The binder covers a largely helical surface of bacteriohemerythrin, where charged and hydrophobic side chains lie side by side and a short loop connects the helices. The binder is a nanobody, and both chains are numbered sequentially rather than by an antibody scheme. Every structure and outcome here is a computed prediction, not a measurement.

Target sequence: MRVVQWSEALSVGNGQMDADHRELFGLLERLRLAVQENQPEPLRVEILGELVRFSEKHFRLEELLMARAQFPDQALHRAEHEKLLAQIRELYAKVSKGDLPLSLSVFQFLYGWLARHIEVKDKVLASTLPPHAPD

Starting nanobody: QVQLVESGGALVQPGGSLRLSCAASGFTVSGKDFRWYRQAPGKEREWVAGMIGRRGTISYEDSVKGRFTISRDDARNTVYLQMNSLKPEDTAVYYCNVYDGGEYWGQGTQVTVSS

The predicted pose of the binder on its target:
Amino acid sequence: MRVVQWSEALSVGNGQMDADHRELFGLLERLRLAVQENQPEPLRVEILGELVRFSEKHFRLEELLMARAQFPDQALHRAEHEKLLAQIRELYAKVSKGDLPLSLSVFQFLYGWLARHIEVKDKVLASTLPPHAPD
Amino acid sequence: QVQLVESGGALVQPGGSLRLSCAASGFTVSGKDFRWYRQAPGKEREWVAGMIGRRGTISYEDSVKGRFTISRDDARNTVYLQMNSLKPEDTAVYYCNVYDGGEYWGQGTQVTVSS
């Protein structure tokens, strides 16, 4: 299974967004370790819960940055955040109840989910922000 | 630099107790993922206990549940493994491990349970 690490290829050119993305990838790596070593579900669930909570915080940061920059596609971007959060919250609820094991394939879904959001959505948002505005 | 130093390993009789310490430097232990592992001669390293995340969620490998207790002392920047009711099959080198921007390992401390 692939090690999850931050690289400069993931940079979107905004210091605050890059810092949050580093934290999200760190959470994914912590989850990968727990899954790959077959650690008990309570430990996996704890890390997934941290990922959900940090994703909520990160999306609020992006929405604040969109509002400050008067980003023209705010409504569309916010709708994508709501869809992504609904997906990860539902996953967390199922895993927490024991209805779905937190397996390697679930981990790979989460990795693809985050990486696509950064590459496609956050780079577009960051390109509309001032270069030195890491609010 | 991040450093972990285990201590407290000893030779002990079956049924005895030991407390292992993992002293951390270069970072604060609060909120980090800590795990204890052990490696018996000729066997692969295995996970024993973990304390994960900001909430400090704890879990144990089945064979040590009720006998081992992981804990953390933030003031001393140290993680502990209290081992009670020790058995010969607990004989191993015990390692502590932290995730803090990457994995870090201590050097290990030898625990030997023999009459």

The covered surface runs from the target's Glu29, Arg30, Leu33 and Glu37, through loop residues Gln39 and Pro40, to Pro42, Leu43, Glu46, Ile47 and Glu50. Each mutant is made from the running best, initially the starting nanobody, and compared with it. All edits are in the binder.

## Position 57

Does T57W weaken or strengthen the binder's predicted grip? It weakens it greatly.

The binder's Thr57, in CDR2, rests against the target's Pro42 and Glu46 and hydrogen-bonds to Glu46. With tryptophan, the binder cannot be placed reliably. The large ring probably fits poorly here, and it also removes a hydroxyl well suited to meeting a carboxylate. The edit is dropped.

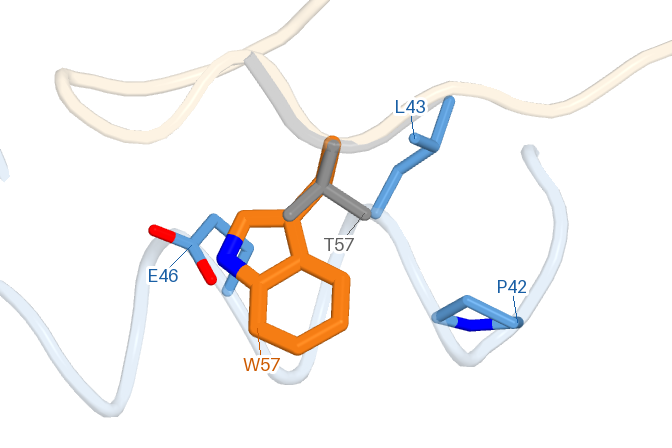
T57W is laid onto the earlier pose near the target's Pro42, Leu43 and Glu46, with the old side chain gray, the new one orange and target residues blue. These views use one predicted model apiece and draw its polar contacts as dashes; the text follows the consensus of the predictions, so the two can differ.

## Positions 32, 52 and 54

Is the modelled complex favoured or disfavoured by K32Y+I52V+R54I? It is strongly disfavoured.

The binder's Lys32, in CDR1, has no steady partner. In CDR2, Ile52 lies against the target's Leu43 and Ile47, and Arg54 makes a backbone hydrogen bond to the target's Glu50. The mutant has no dependable docking arrangement, so its contacts cannot say which edit is responsible. The starting design stays.

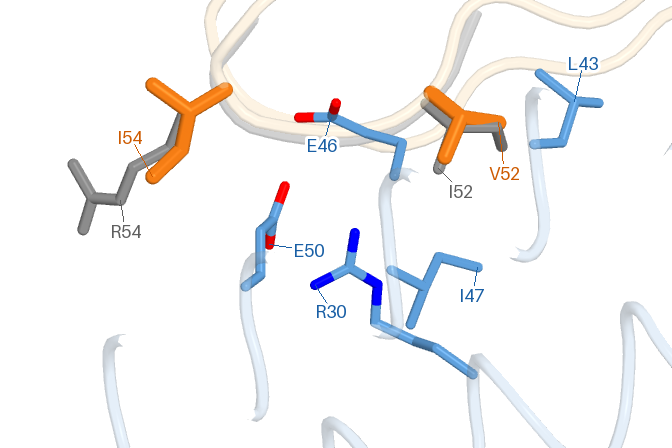
I52V and R54I are shown with the target's Arg30, Leu43, Glu46, Ile47 and Glu50.

## Positions 35, 59 and 99

What does R35L+S59L+Y99D do to the computed strength of the complex? It lowers it sharply.

The binder's Arg35 (CDR1) hydrogen-bonds to the target's Gln39, Ser59 (CDR2) touches Pro40 and Leu43, and Tyr99 (CDR3) covers Glu29, Arg30 and Leu33. No convincing complex emerges after the edits. Leucine cannot supply the hydrogen bond at 35 and may crowd 59, while aspartate trades a broad ring for a negative charge near Glu29. Any of these could hurt, and none is kept.

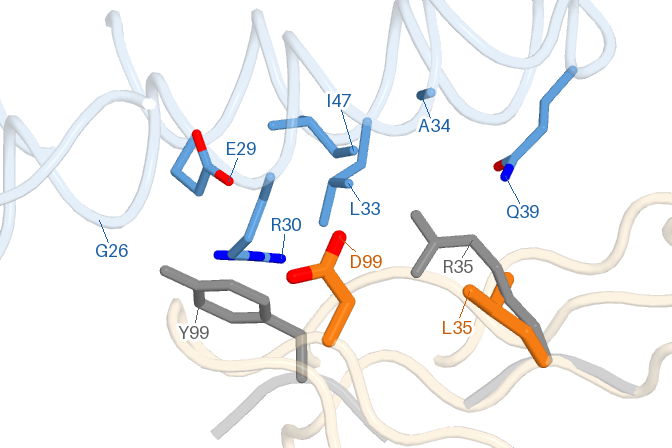
R35L and Y99D are laid onto the earlier pose near the target's Glu29, Arg30, Leu33 and Gln39.

## Position 52

Should I52V be a priority when choosing binders to make? Yes, predicted binding rises.

The binder's Ile52 touches the target's Leu43 and Ile47, whereas valine touches Leu43 and Glu46. Valine is still branched and hydrophobic but one carbon smaller, which may let CDR2 settle more comfortably against the helix. This mutant becomes the running best. It also shows that I52V alone does not explain the earlier loss with K32Y+I52V+R54I.

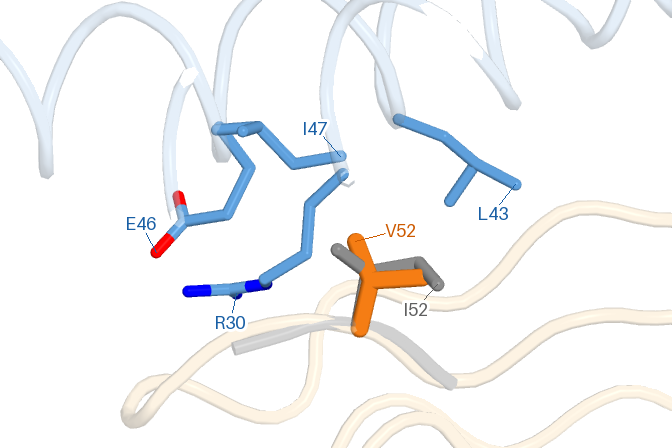
I52V is shown with the target's Leu43, Glu46 and Ile47.

## Positions 52, 58 and 103

Is the predicted grip tighter or looser with V52D+I58W+E103I? It is much looser.

The binder's Val52 meets the target's Leu43 and Glu46, and Ile58 only grazes Leu43. Glu103, in CDR3, leans on the target's Leu33 close to the like charge of Glu37. The mutant's position on the target is unresolved. Aspartate beside a leucine and a glutamate is a plausible culprit, though it is not tested alone. The running best is unchanged.

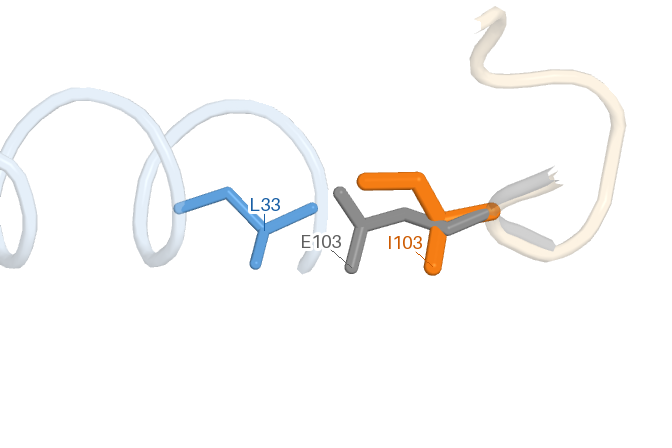
E103I is laid onto the earlier pose beside the target's Leu33.

## Position 99

Does Y99F favour or disfavour complex formation in the prediction? It does neither to any clear degree.

Phenylalanine keeps the tyrosine's contacts with the target's Glu29, Arg30 and Leu33, and also reaches Gly26. The ring therefore seems to do the work, with the hydroxyl dispensable. With no clear gain, the running best keeps Tyr99.

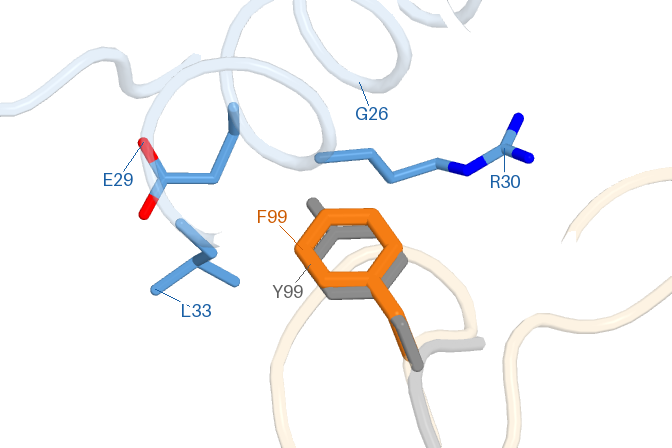
Y99F is shown with the target's Gly26, Glu29, Arg30 and Leu33.

## Position 50

How does G50F affect the modelled strength of the complex? It cuts it severely.

The binder's Gly50, in CDR2, only brushes the target's Leu43, and phenylalanine there leaves no trustworthy binding arrangement. A glycine with little contact can look like a gap worth filling, but its lack of a side chain may be what lets the surfaces approach. Glycine stays.

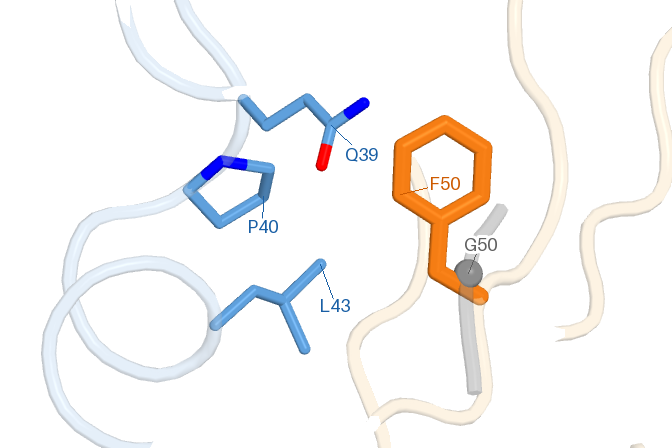
G50F is shown with the target's Gln39, Pro40 and Leu43.

## Positions 33, 58 and 59

Does D33K+I58N+S59A deserve priority? No, expected binding falls steeply.

The binder's Asp33, in CDR1, forms a salt bridge with the target's Arg30. Ile58 skims Leu43, and Ser59 sits against Pro40 and Leu43. The mutant cannot be docked with any certainty. Lysine facing arginine would turn attraction into repulsion, a likely cause, although the other edits may contribute. All are discarded.

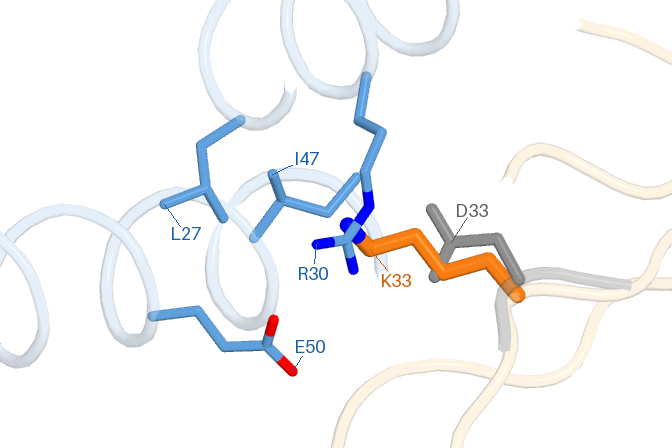
D33K is laid onto the earlier pose near the target's Leu27, Arg30, Ile47 and Glu50.

## Position 50 again

Does G50I strengthen or weaken the computed grip? It weakens it.

Unlike glycine, isoleucine presses against the target's Gln39 and Leu43. Other contacts appear too, between the binder's Val52 and the target's Ile47, Thr57 and Leu43, and Tyr99 and Gly26. However, the binder's Arg35 and framework Trp47 both lose touch with Gln39, and the Arg35 hydrogen bond goes. The added bulk seems to displace interactions worth more than those it creates, so the edit is dropped.

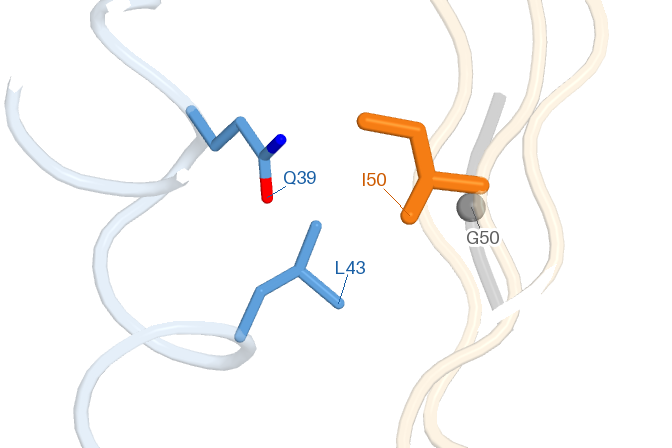
G50I is shown with the target's Gln39 and Leu43.

## Position 55

Is the predicted complex favoured or disfavoured by R55K? Neither, it fares about the same.

The binder's Arg55, in CDR2, lies along the target's Glu46 and forms a salt bridge with it, near the like charge of the target's Arg53. Lysine keeps the contact and the unfavourable neighbour but loses the bridge. That particular pairing appears not to be essential, at least while the positive charge remains. Arg55 is retained.

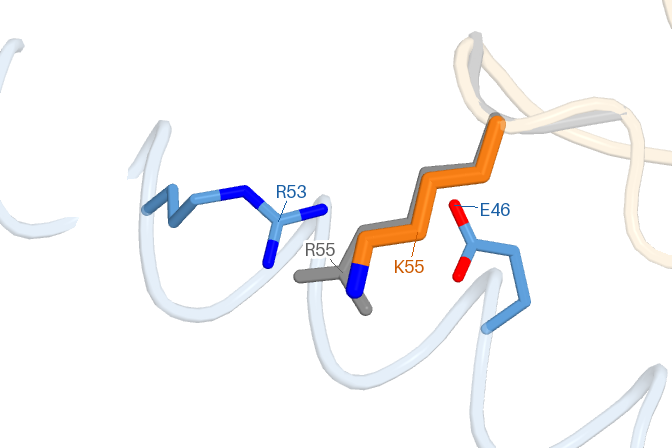
R55K is shown with the target's Glu46 and Arg53.

## Position 35

What does R35T do to the expected strength of the complex? It reduces it.

The binder's Arg35 lies against the target's Gln39 and hydrogen-bonds to it, while threonine hardly reaches it. The binder's Asp33 also packs less closely with the target's Arg30, and a new contact between Val52 and the target's Ile47 does not compensate. Position 35 seems to need length as well as polarity, and arginine stays.

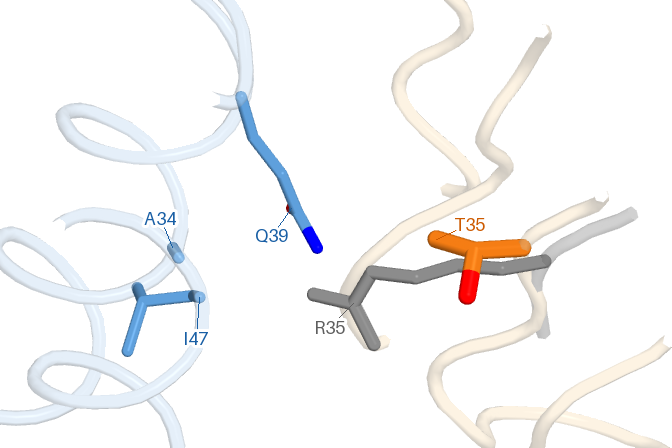
R35T is shown with the target's Ala34, Gln39 and Ile47.

## Positions 33, 35 and 54

Should D33G+R35L+R54P move up the list of binders to make? No, predicted binding drops far.

No reliable complex is found. The edits remove the side chains that pair with the target's Arg30 and Gln39. Proline also lacks a backbone NH and restricts the loop, which could disturb the hydrogen bond to the target's Glu50. These effects cannot be separated, and the running best stands.

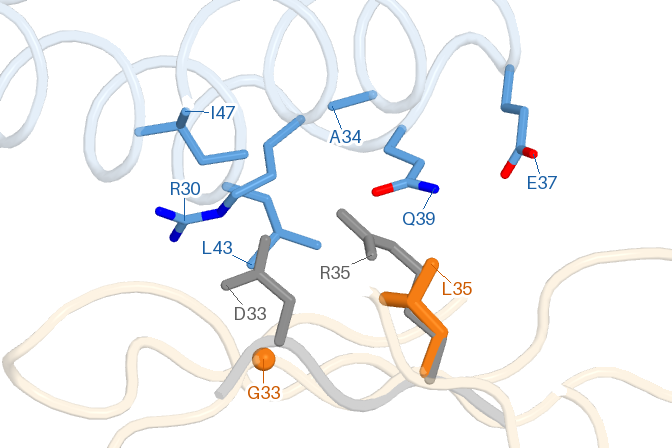
R35L and D33G are laid onto the earlier pose near the target's Arg30, Glu37, Gln39 and Leu43.

## Back to position 50

Does G50R loosen or tighten the modelled grip? It loosens it drastically.

Where glycine lightly meets the target's Leu43, arginine leaves the binder without a settled placement. Aromatic, aliphatic and charged replacements have now all done worse, which points to limited room more than to any one chemistry. Gly50 remains.

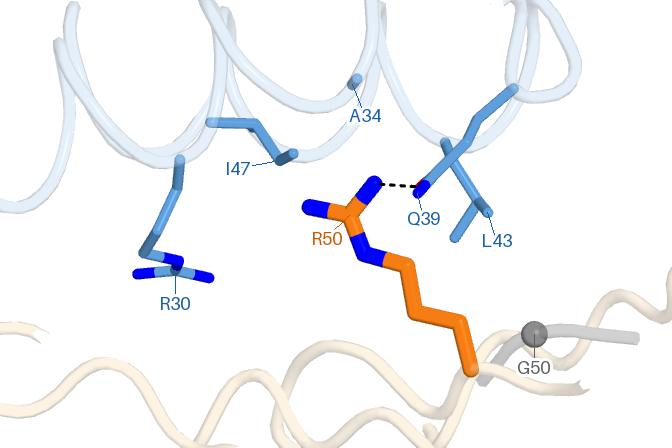
G50R is shown with the target's Arg30, Gln39, Leu43 and Ile47.

## Positions 52, 58 and 99

Is complex formation predicted to gain or lose from V52I+I58Y+Y99K? It loses heavily.

The edits undo the helpful valine by the target's Leu43, enlarge the marginal Ile58, and replace the ring over the target's Glu29, Arg30 and Leu33. The resulting complex is too uncertain to read. The starting design docks with Ile52, so that reversion is unlikely to be the whole cause. Lysine near Arg30 is a reasonable but unproven suspect, and nothing is carried forward.

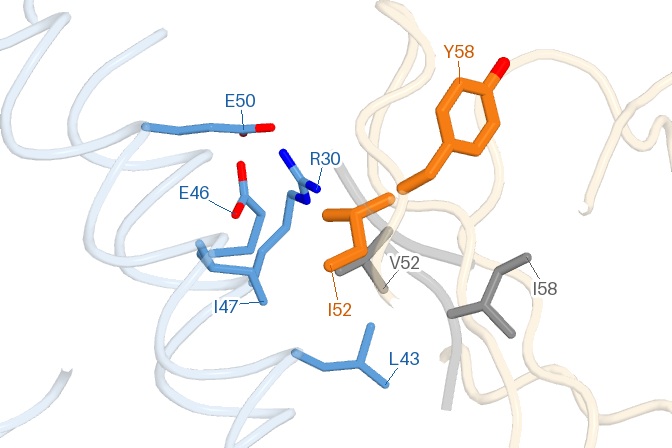
V52I and I58Y are shown with the target's Leu43, Glu46, Ile47 and Glu50.

## Positions 54, 99 and 103

What does R54I+Y99F+E103Q do to the computed strength of the complex? It raises it.

The binder's Ile54 keeps the hydrogen bond to the target's Glu50, since a backbone bond does not require arginine. Phe99 covers the target's Gly26, Glu29, Arg30 and Leu33. Gln103 still touches Leu33 but brings no negative charge near the target's Glu37, and the binder's Arg55 is no longer close to the target's Arg53.

Relief of these repulsions may explain the gain. Y99F alone made little difference, but neither of the other edits is isolated. All three enter the running best.

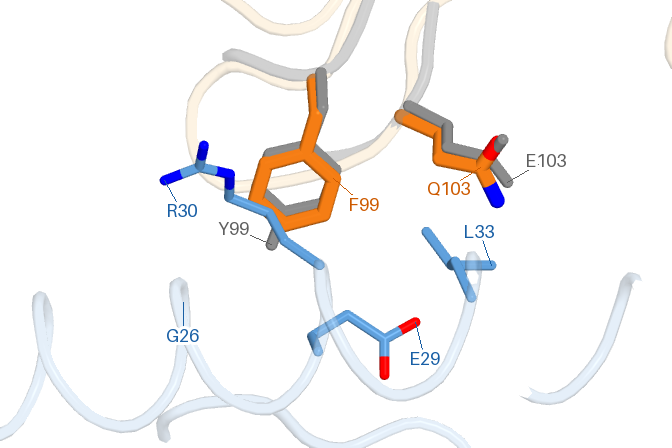
Y99F and E103Q are shown with the target's Gly26, Glu29, Arg30 and Leu33.

## Positions 35, 54 and 99

Is R35H+I54F+F99L worth prioritizing? No, expected binding falls.

The binder shifts on the target. His35 scarcely reaches the target's Gln39, and Phe54 only grazes Glu50, so both hydrogen bonds are lost. Leu99 holds the target's Arg30 and Leu33 but gives up Gly26 and Glu29. Each change could contribute, and none is adopted.

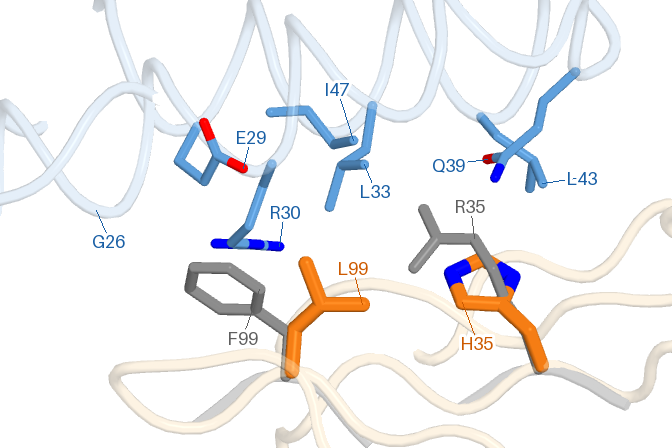
F99L and R35H are shown with the target's Gly26, Glu29, Arg30, Leu33 and Gln39.

## Position 33

Does D33E weaken or strengthen the predicted grip? It weakens it.

Glutamate keeps the salt bridge to the target's Arg30 but not aspartate's close packing. Elsewhere, the binder's Arg35 loses its hold on the target's Gln39, and Ile54 loses its backbone bond to Glu50. The extra carbon may push the partners out of alignment even though the charge is preserved. Asp33 stays.

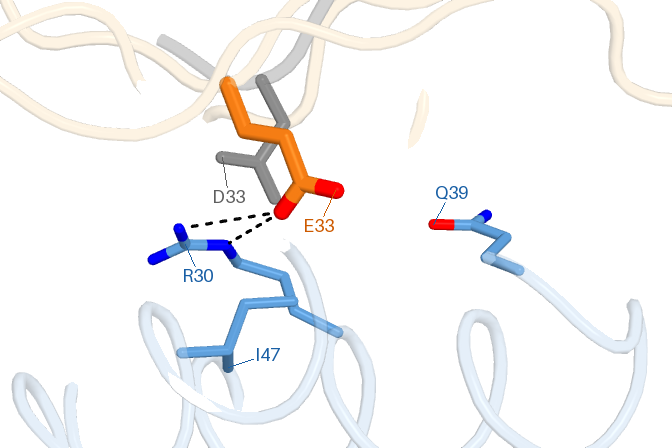
D33E is shown with the target's Arg30, Gln39 and Ile47.

## What this target wants

The best design overall carries I52V+R54I+Y99F+E103Q. It is predicted to bind far better than the start, with moderate confidence in its interface.

Final nanobody: QVQLVESGGALVQPGGSLRLSCAASGFTVSGKDFRWYRQAPGKEREWVAGMVGIRGTISYEDSVKGRFTISRDDARNTVYLQMNSLKPEDTAVYYCNVFDGGQYWGQGTQVTVSS

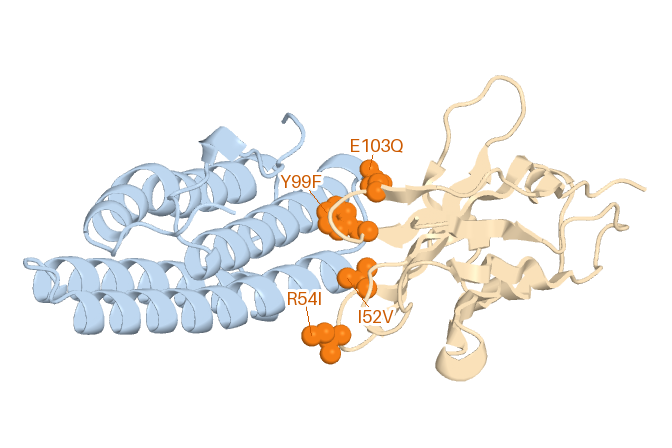
The final complex is shown with the target pale blue, the binder pale orange and the side chains that differ from the start as orange spheres.

The predictions favour polar side chains of the right length: binder Asp33 for the target's Arg30, Arg35 for Gln39, and the small Thr57 for Glu46. Arginine and lysine serve about equally at 55, while position 54 meets Glu50 through its backbone. The framework's Tyr37 hydrogen-bonds to the target's Glu37, and Trp47 covers Gln39, Pro40 and Leu43, though neither is varied.

Around the target's Leu43, they favour compact residues: Gly50, and Val52, which in the final complex also touches Glu46 and Ile47. The neighbouring Ser59 is changed only in combinations, so its needs remain uncertain. The stretch from Gly26 to Leu33 suits an aromatic ring at binder position 99, and neutral glutamine at 103 may help near Glu37.

The predictions argue against bulk at 50 or 57, a shorter side chain at 35 and a longer one at 33. Less certainly, they discourage charge at 52 or 99 and a positive residue facing the target's Arg30.